Student: The target is the copper chaperone PCu(A)C from Gammaproteobacteria.

Target sequence: MDESTMYLLRCGAMALLAGSGINATAATLELDTPWMRAPAPAQTNAAIYFQLRNNGPRTMVLDGAQVTGAASAAVHEHRHVDGLMRMSEAGPLPIAPGTALRLEPGGYHLMVFGLEKTPLAGERVPFCLHFADGSEECAAALVKAIGE

Starting minibinder: MIKIKNNKKGLSKKELIDIALIADDSLPDPPSIEDITITVDVTEDGVLVKFSDGKEAFYPYNQ

This is the structural model for those sequences.
């Protein structure tokens, strides 16, 4: 190896150390692929789905949400009670470090009430999640037609 | 009880059940689901959800 090659190897080692020190962690909370099923034309309510991953060192507790152009929003769940399916508002949802909360069809969903306008497929609906520590995480849900 | 009808388009059963439950959860003063039959009819133009109490919701494919 000539002197130029030795010089490059030393820079490479420093870059690795800098990479370790600059290894920017993903955002503490990662809100992935939020979407809304297009509501029926006569309805002002809708559901939003997403995955929320906690990359931080502390448990985060999801305790509320706000949706732009809606009167209110809350996480709801499907539960089996005495052999029957029920929908009910979920209480505060803890998300432990290194885990994810999934809102998906047939499970948890963010129920949206009192939309001022019916969103159409292809539009985006801004929303924010609220946590017990007072922090917020915001995104926009892609509105999807049935079967998408 | 949720009944799915005419699913010739092969839409996911999980999706159709979720649509029925979200349509129910969208109603003011939702009735107890154990006392209600929900029919999910996959029609030519969209998914029609009918409740045994007479309420309906229609979800067009091209919205």
């Amino acid at each position: 190896m000539d002197e130029s090659t030795m010089y490059l190897l030393r820079c490479g080692a420093m870059a690795l150390l800098a990479g370790s020190g600059i290894n920017a962690t993903a955002a503490t909370l990662e809100l992935d692929t939020p979407w809304m099923r297009a509501p029926a034309p006569a309805q002002t309510n809708a559901a939003i789905y997403f995955q929320l991953r906690n990359n931080g060192p502390r448990t985060m507790v999801l305790d509320g949400a706000q949706v732009t152009g809606a009167a209110s929003a809350a996480v709801h769940e499907h539960r089996h009670v005495d052999g029957l399916m029920r929908m009910s508002e979920a209480g505060p949802l803890p998300i432990a470090p290194g885990t994810a909360l999934r809102l998906e069809p047939g499970g948890y969903h963010l129920m949206v009430f009192g939309l001022e306008k019916t969103p159409l497929a292809g539009e985006r609906v801004p929303f924010c999640l609220h946590f017990a520590d007072g922090s917020e995480e915001c995104a926009a849900a892609l509105v999807k037609a049935i079967g998408e | 009880m949720i009944k799915i009808k005419n699913n010739k388009k092969g839409l996911s059963k999980k999706e159709l059940i979720d649509i029925a439950l979200i349509a129910d959860d969208s109603l003011p003063d939702p009735p107890s689901i154990e006392d209600i039959t929900i029919t999910v009819d996959v029609t030519e133009d969209g998914v029609l959800v009918k409740f045994s109490d007479g309420k309906e919701a229609f979800y067009p494919y091209n919205q």

Tutor: Every structure and binding outcome here comes from computation rather than measurement.

Student: In the first trial, is the binder likely to gain or lose affinity with E34Q?

Tutor: Likely neither; predicted affinity holds. Glutamate and glutamine in this loop both only graze the target's L84 and R86. Elsewhere, binder E15 gains a hydrogen bond to the backbone of target G147, while binder I22 loses contact with target M111. The starting design remains the baseline.

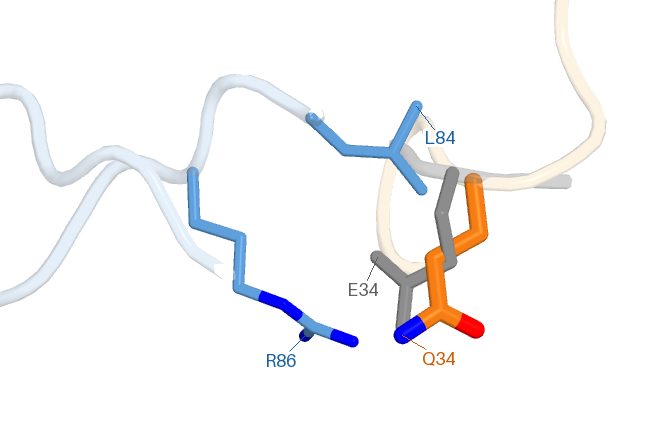
E34Q near target L84 and R86, with the old side chain gray, the new one orange and target residues blue. Each close-up shows one of several predicted models, with close polar atoms joined by dashes; the text goes by what most predictions agree on, which may be fewer bonds.

Student: What's the verdict on D25Q/Y61V/Q63R?

Tutor: Neutral, with predicted binding about the same. On the binder's helix, Q25 keeps aspartate's contact with target M87 but loses its hydrogen bond to target H76. In the tail, the smaller V61 hardly reaches target I146, where tyrosine rested, and position 63 stays peripheral. None of these changes is kept.

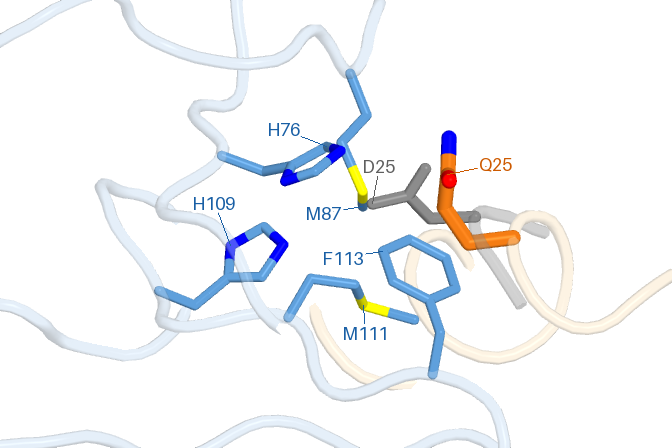
D25Q among target H76, M87, H109 and M111.

Student: What does I19V/I22V/N62K do to binding?

Tutor: It enhances predicted binding. On the helix, V19 retains the contacts with target R37 and I146, while V22 stays against target A47 and M111 and trades target H109 for A46. In the tail, N62 had no stable partner, but the positive K62 forms a salt bridge with target E148. That charge pair may help, as may the smaller valines, though their effects can't be separated. All three enter the baseline.

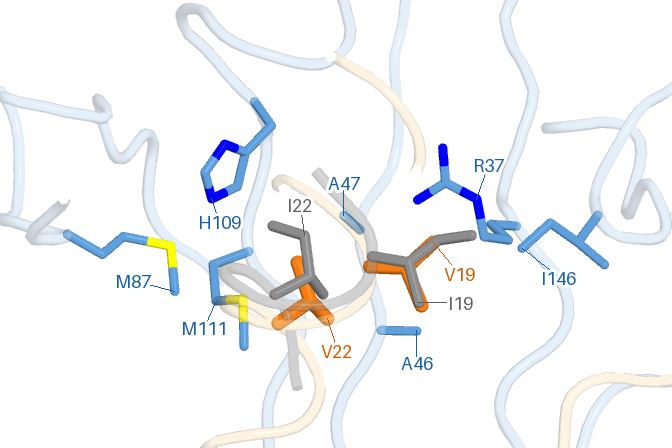
I19V and I22V with target R37, A46, A47, H109, M111 and I146.

Student: Suppose someone swaps in M1Q. Is that an upgrade?

Tutor: No, more of a wash in the predictions. Methionine at the start of the first strand only brushes target L84, and glutamine makes no lasting contact, so there seems little to lose. The baseline keeps M1.

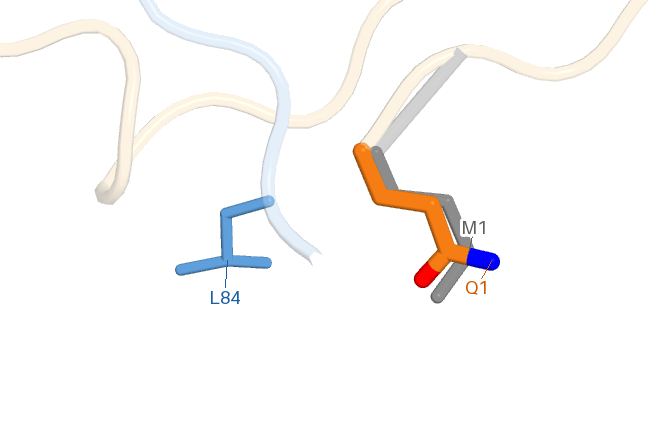
M1Q shown with target L84.

Student: Is Y59W affinity-enhancing, affinity-reducing or affinity-neutral?

Tutor: Affinity-neutral, as modelled. On the fourth strand, tyrosine lies against target P39, A40 and I146 and hydrogen-bonds to target Q43. Tryptophan covers the same patch but bonds to the backbone of target A38 instead. Either aromatic ring appears to suit this surface, and Y59 stays.

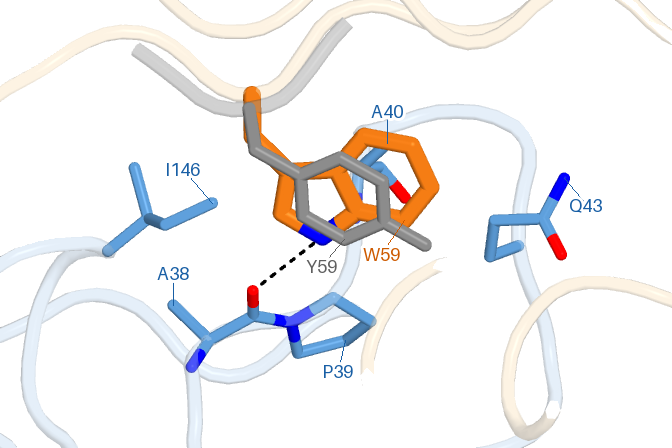
Y59W beside target A38, P39, A40, Q43 and I146.

Student: Is the V47F variant going to bind worse?

Tutor: Yes, it is predicted to be far worse. Valine on the third strand sits against target I146, whereas the phenylalanine variant can't be placed reliably on the target. The ring may be too bulky for that space, although there are no new contacts to confirm it. V47 is retained.

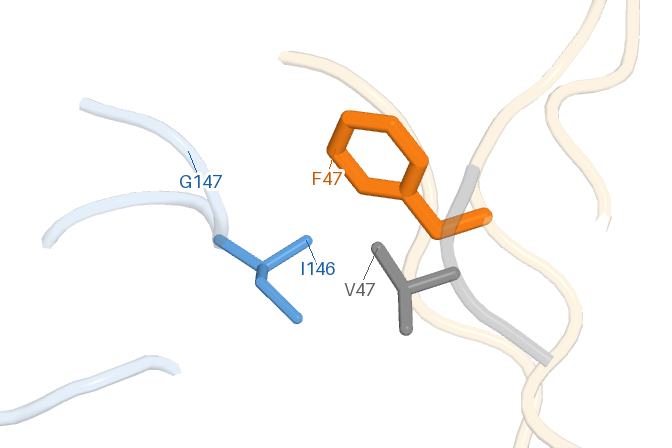
V47F shown with target I146 and G147.

Student: Should D25E/E34Q gain or lose affinity?

Tutor: It is expected to gain. In the current baseline, D25 only skims target N45. Glutamate, one carbon longer, hydrogen-bonds to target H76 and H109 and lies against target M87 and M111. Q34 adds a contact with target L84 that E34 lacked, while binder D18 loses its hold on target H78. Extra reach at 25 is a plausible explanation, since E34Q alone was neutral, but that was on a different baseline. Both changes carry forward.

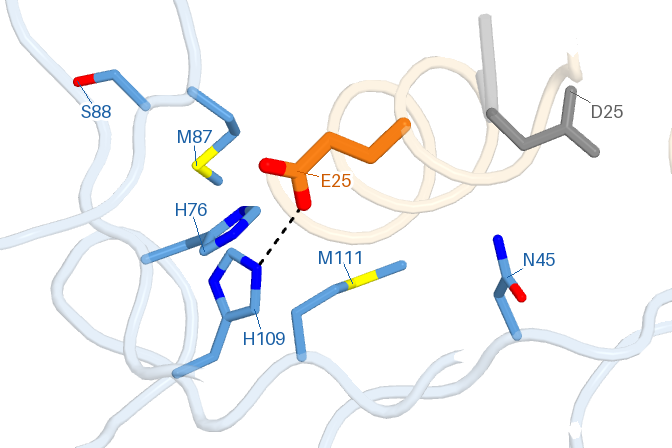
D25E among target N45, H76, M87, H109 and M111.

Student: And the verdict on E15A/I33F?

Tutor: Unfavourable, with weaker predicted binding. Alanine on the helix can't make E15's salt bridge to target R37. In the loop, I33 rested on target M85, while F33 merely brushes target L84 and R86. Either loss could be responsible, and both changes are dropped.

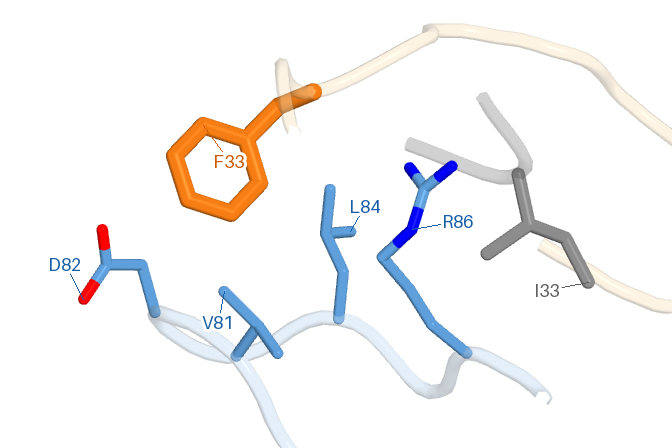
I33F near target L84 and R86, with the old binder laid onto the new pose.

Student: Explain what L11Q does to binding.

Tutor: It severely impairs predicted binding. This loop leucine scarcely meets target G147, yet the variant has no dependable bound arrangement. The contacts don't explain that; perhaps the hydrophobic side chain supports the binder's own fold. L11 stays.

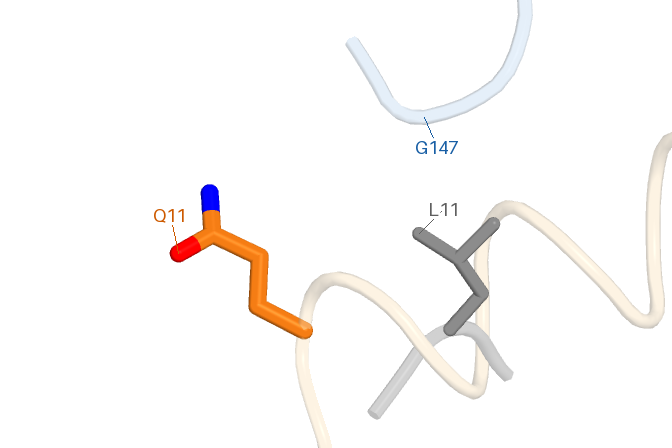
L11Q near target G147, with the variant laid onto the earlier design's pose.

Student: Would swapping in K14L/L21M be an upgrade?

Tutor: No, the prediction is a wash. On the helix, position 14 moves from target P105 to G106. M21 keeps leucine's contacts with target H78 and M87 and adds target M85 and R86. However, binder E25 loses its hydrogen bonds to target H76 and H109, so gains and losses may cancel. The baseline stands.

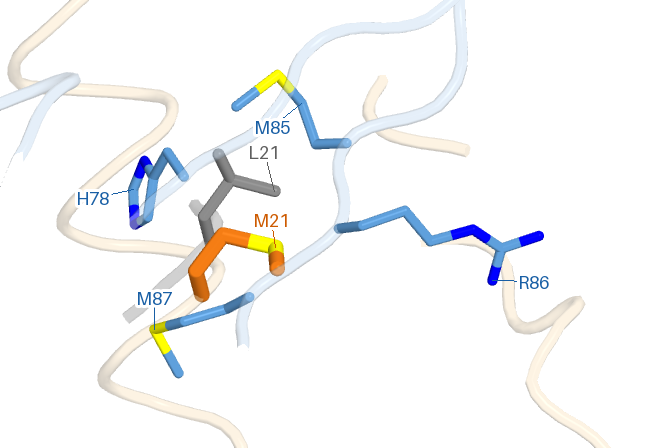
L21M beside target H78, M85, R86 and M87.

Student: How would you categorise E15F/S26D/F58W?

Tutor: Strongly affinity-reducing, by prediction. F15 lies against target R37, P105 and I146 but forfeits glutamate's salt bridge. On the same helix, D26 loses serine's faint contacts, while strand position 58 still only grazes target A40 and P41. The whole binder shifts, and its E25 loses the bond to target H76. No single change can be blamed, and none is kept.

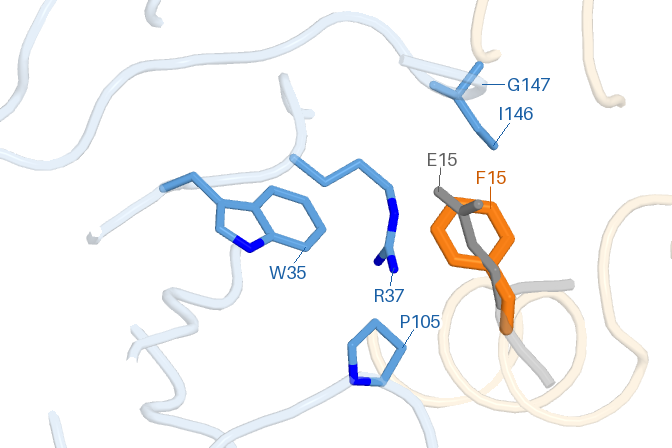
E15F among target W35, R37, P105 and I146.

Student: Will the K14R variant bind worse?

Tutor: No, about equally, as computed. Arginine keeps lysine's contact with target P105, adds a hydrogen bond to that residue's backbone and forms a salt bridge with target E104. Meanwhile, binder Q34 slips off target L84. The new polar bonds may do little more than replace bonds to water. K14 remains.

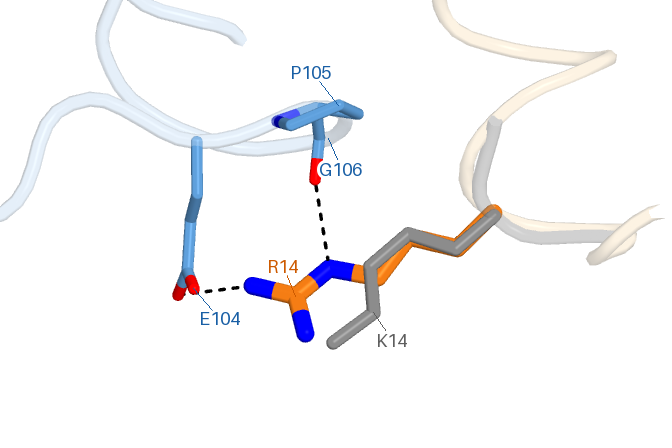
K14R beside target E104, P105 and G106.

Student: Is K14L/D18P/Y61N likely to gain or lose affinity?

Tutor: A large loss is predicted, and no trustworthy complex emerges. In the baseline, D18 forms a salt bridge with target R37 and hydrogen-bonds to target Y49 and the backbone of target G106. Proline can't supply those bonds and tends to break helices, making it the leading suspect. But the other changes also replace K14 against target P105 and Y61 against target I146. All three are discarded.

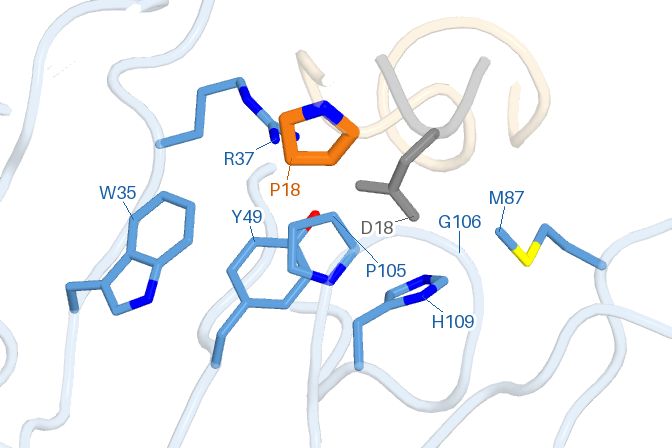
D18P near target R37, Y49, P105 and G106, with the variant laid onto the earlier design's pose.

Student: What's the verdict on V19I/Q34E?

Tutor: Unfavourable: modelled binding weakens. Both changes restore starting residues. I19 touches target R37 and I146 just as valine does, while E34 largely loses glutamine's contact with target L84. That loss or the extra bulk at 19 could matter. V19 and Q34 stay.

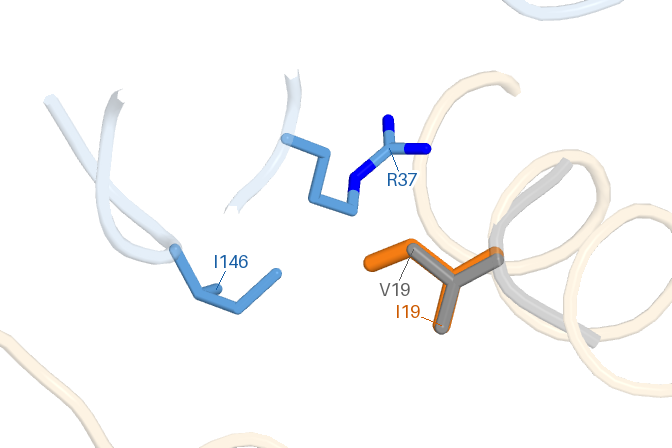
V19I beside target R37 and I146.

Student: What does L21S do?

Tutor: It leaves predicted binding essentially unchanged. Serine still touches target M87 but gives up leucine's contact with target H78, and binder E25 loses two hydrogen bonds. Binder I17 now meets target M85, which may compensate, though the contacts don't fully explain the tolerance. The baseline keeps L21.

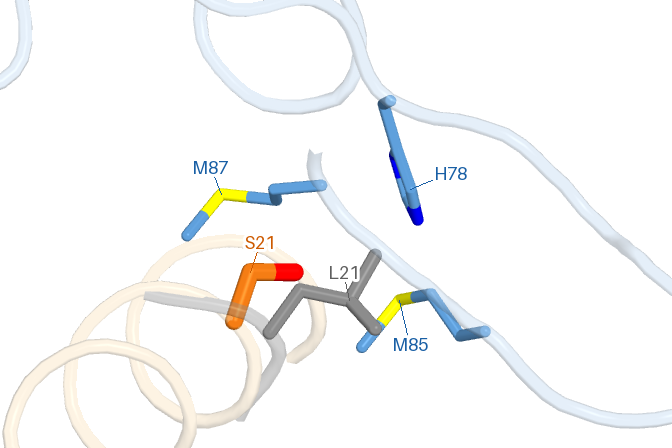
L21S with target H78, M85 and M87.

Student: Suppose D24Y goes in. Is that an upgrade?

Tutor: Yes, a large predicted upgrade. Aspartate at this helix position had no consistent partner, whereas tyrosine settles against target M87, and aromatic rings pair well with methionine. Binder E25 also gains a hydrogen bond to target H78, and binder Q34 gains one to the backbone of target M85. The ring plausibly both covers hydrophobic surface and steadies its neighbours. Y24 joins the baseline.

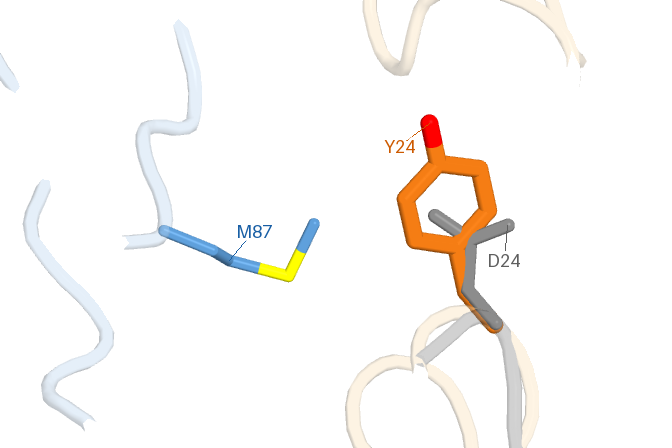
D24Y beside target M87.

Student: Which affinity category does Y61W fall into?

Tutor: Affinity-neutral, in the predictions. Both rings rest on target I146 from the binder's tail, and the larger one finds no additional partner. Y61 is retained.

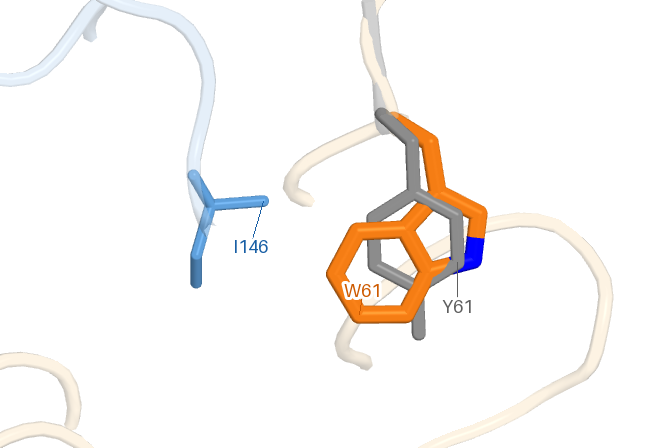
Y61W beside target I146.

Student: Is the E15A/E25H variant going to bind worse?

Tutor: Yes, computed binding is far worse. A15 gives up the salt bridge to target R37. H25 still touches target M87 but loses glutamate's hydrogen bonds to target H76, H78 and H109, and binder V22 loses contacts too. Removing acidic groups at two separate sites probably explains the drop, though their shares are unknown. Neither change is kept.

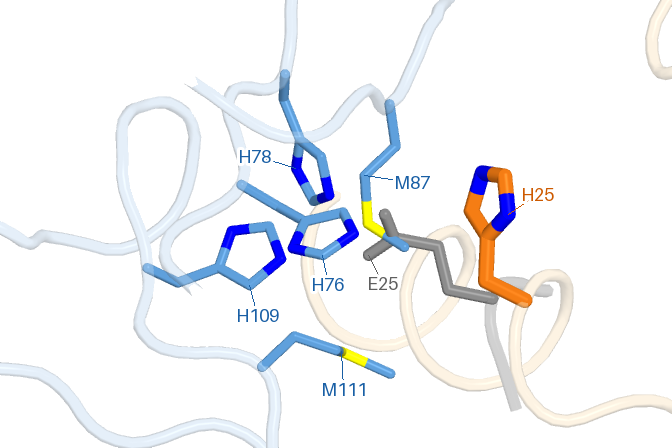
E25H among target H76, H78, M87, H109 and M111.

Student: Would K62R gain or lose affinity?

Tutor: Likely neither; affinity is expected to hold. Arginine preserves lysine's salt bridge with target E148 and adds a contact with target A121. Either positive side chain seems adequate, so K62 stays.

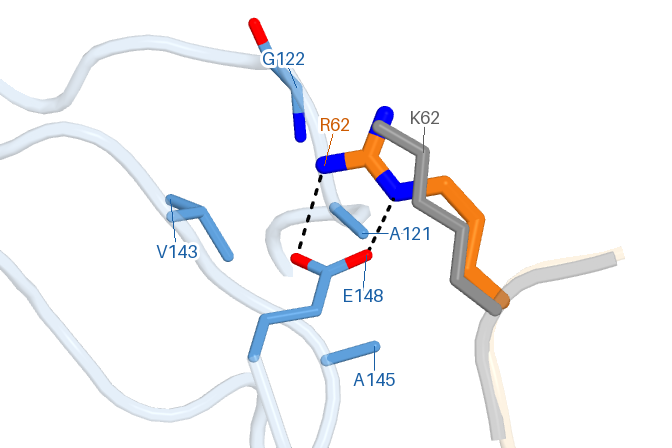
K62R near target A121 and E148.

Student: Which design is best overall?

Tutor: The one carrying I19V/I22V/D24Y/D25E/E34Q/N62K. It is predicted to bind far better than the start, and its interface is modelled with confidence.

Final sequence: MIKIKNNKKGLSKKELIDVALVAYESLPDPPSIQDITITVDVTEDGVLVKFSDGKEAFYPYKQ

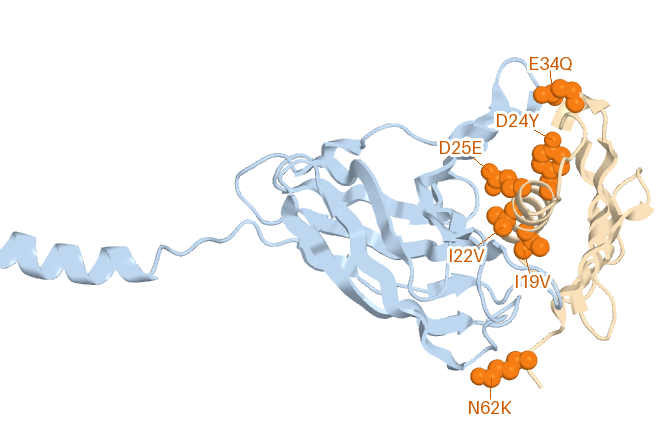
The final complex, with the target pale blue, the binder pale orange and side chains that differ from the start as orange spheres.

Student: So what does this target want from a binder?

Tutor: The predictions favour a helix with well-placed acidic side chains: E15 and D18 pairing with target R37, D18 also bonding to target Y49 and G106, and the long E25 reaching target H76, H78 and H109. Small hydrophobic residues at binder positions 19 and 22 fit between them. An aromatic ring at 24, against target M87, gives the clearest gain from a single change, while binder I33 and Q34 cover the neighbouring target M85 and L84.

Beyond the helix, they favour a compact V47 and aromatic residues at 59 and 61 around target I146, plus a positive residue at 62 for target E148. Binder positions 14 and 21 tolerate some variety, and extra contacts there bring no predicted gain.

They disfavour phenylalanine at binder position 47 and glutamine at 11. Removing the acids at 15, 18 or 25, or putting proline in the helix, also looks risky, although that evidence comes from combined changes.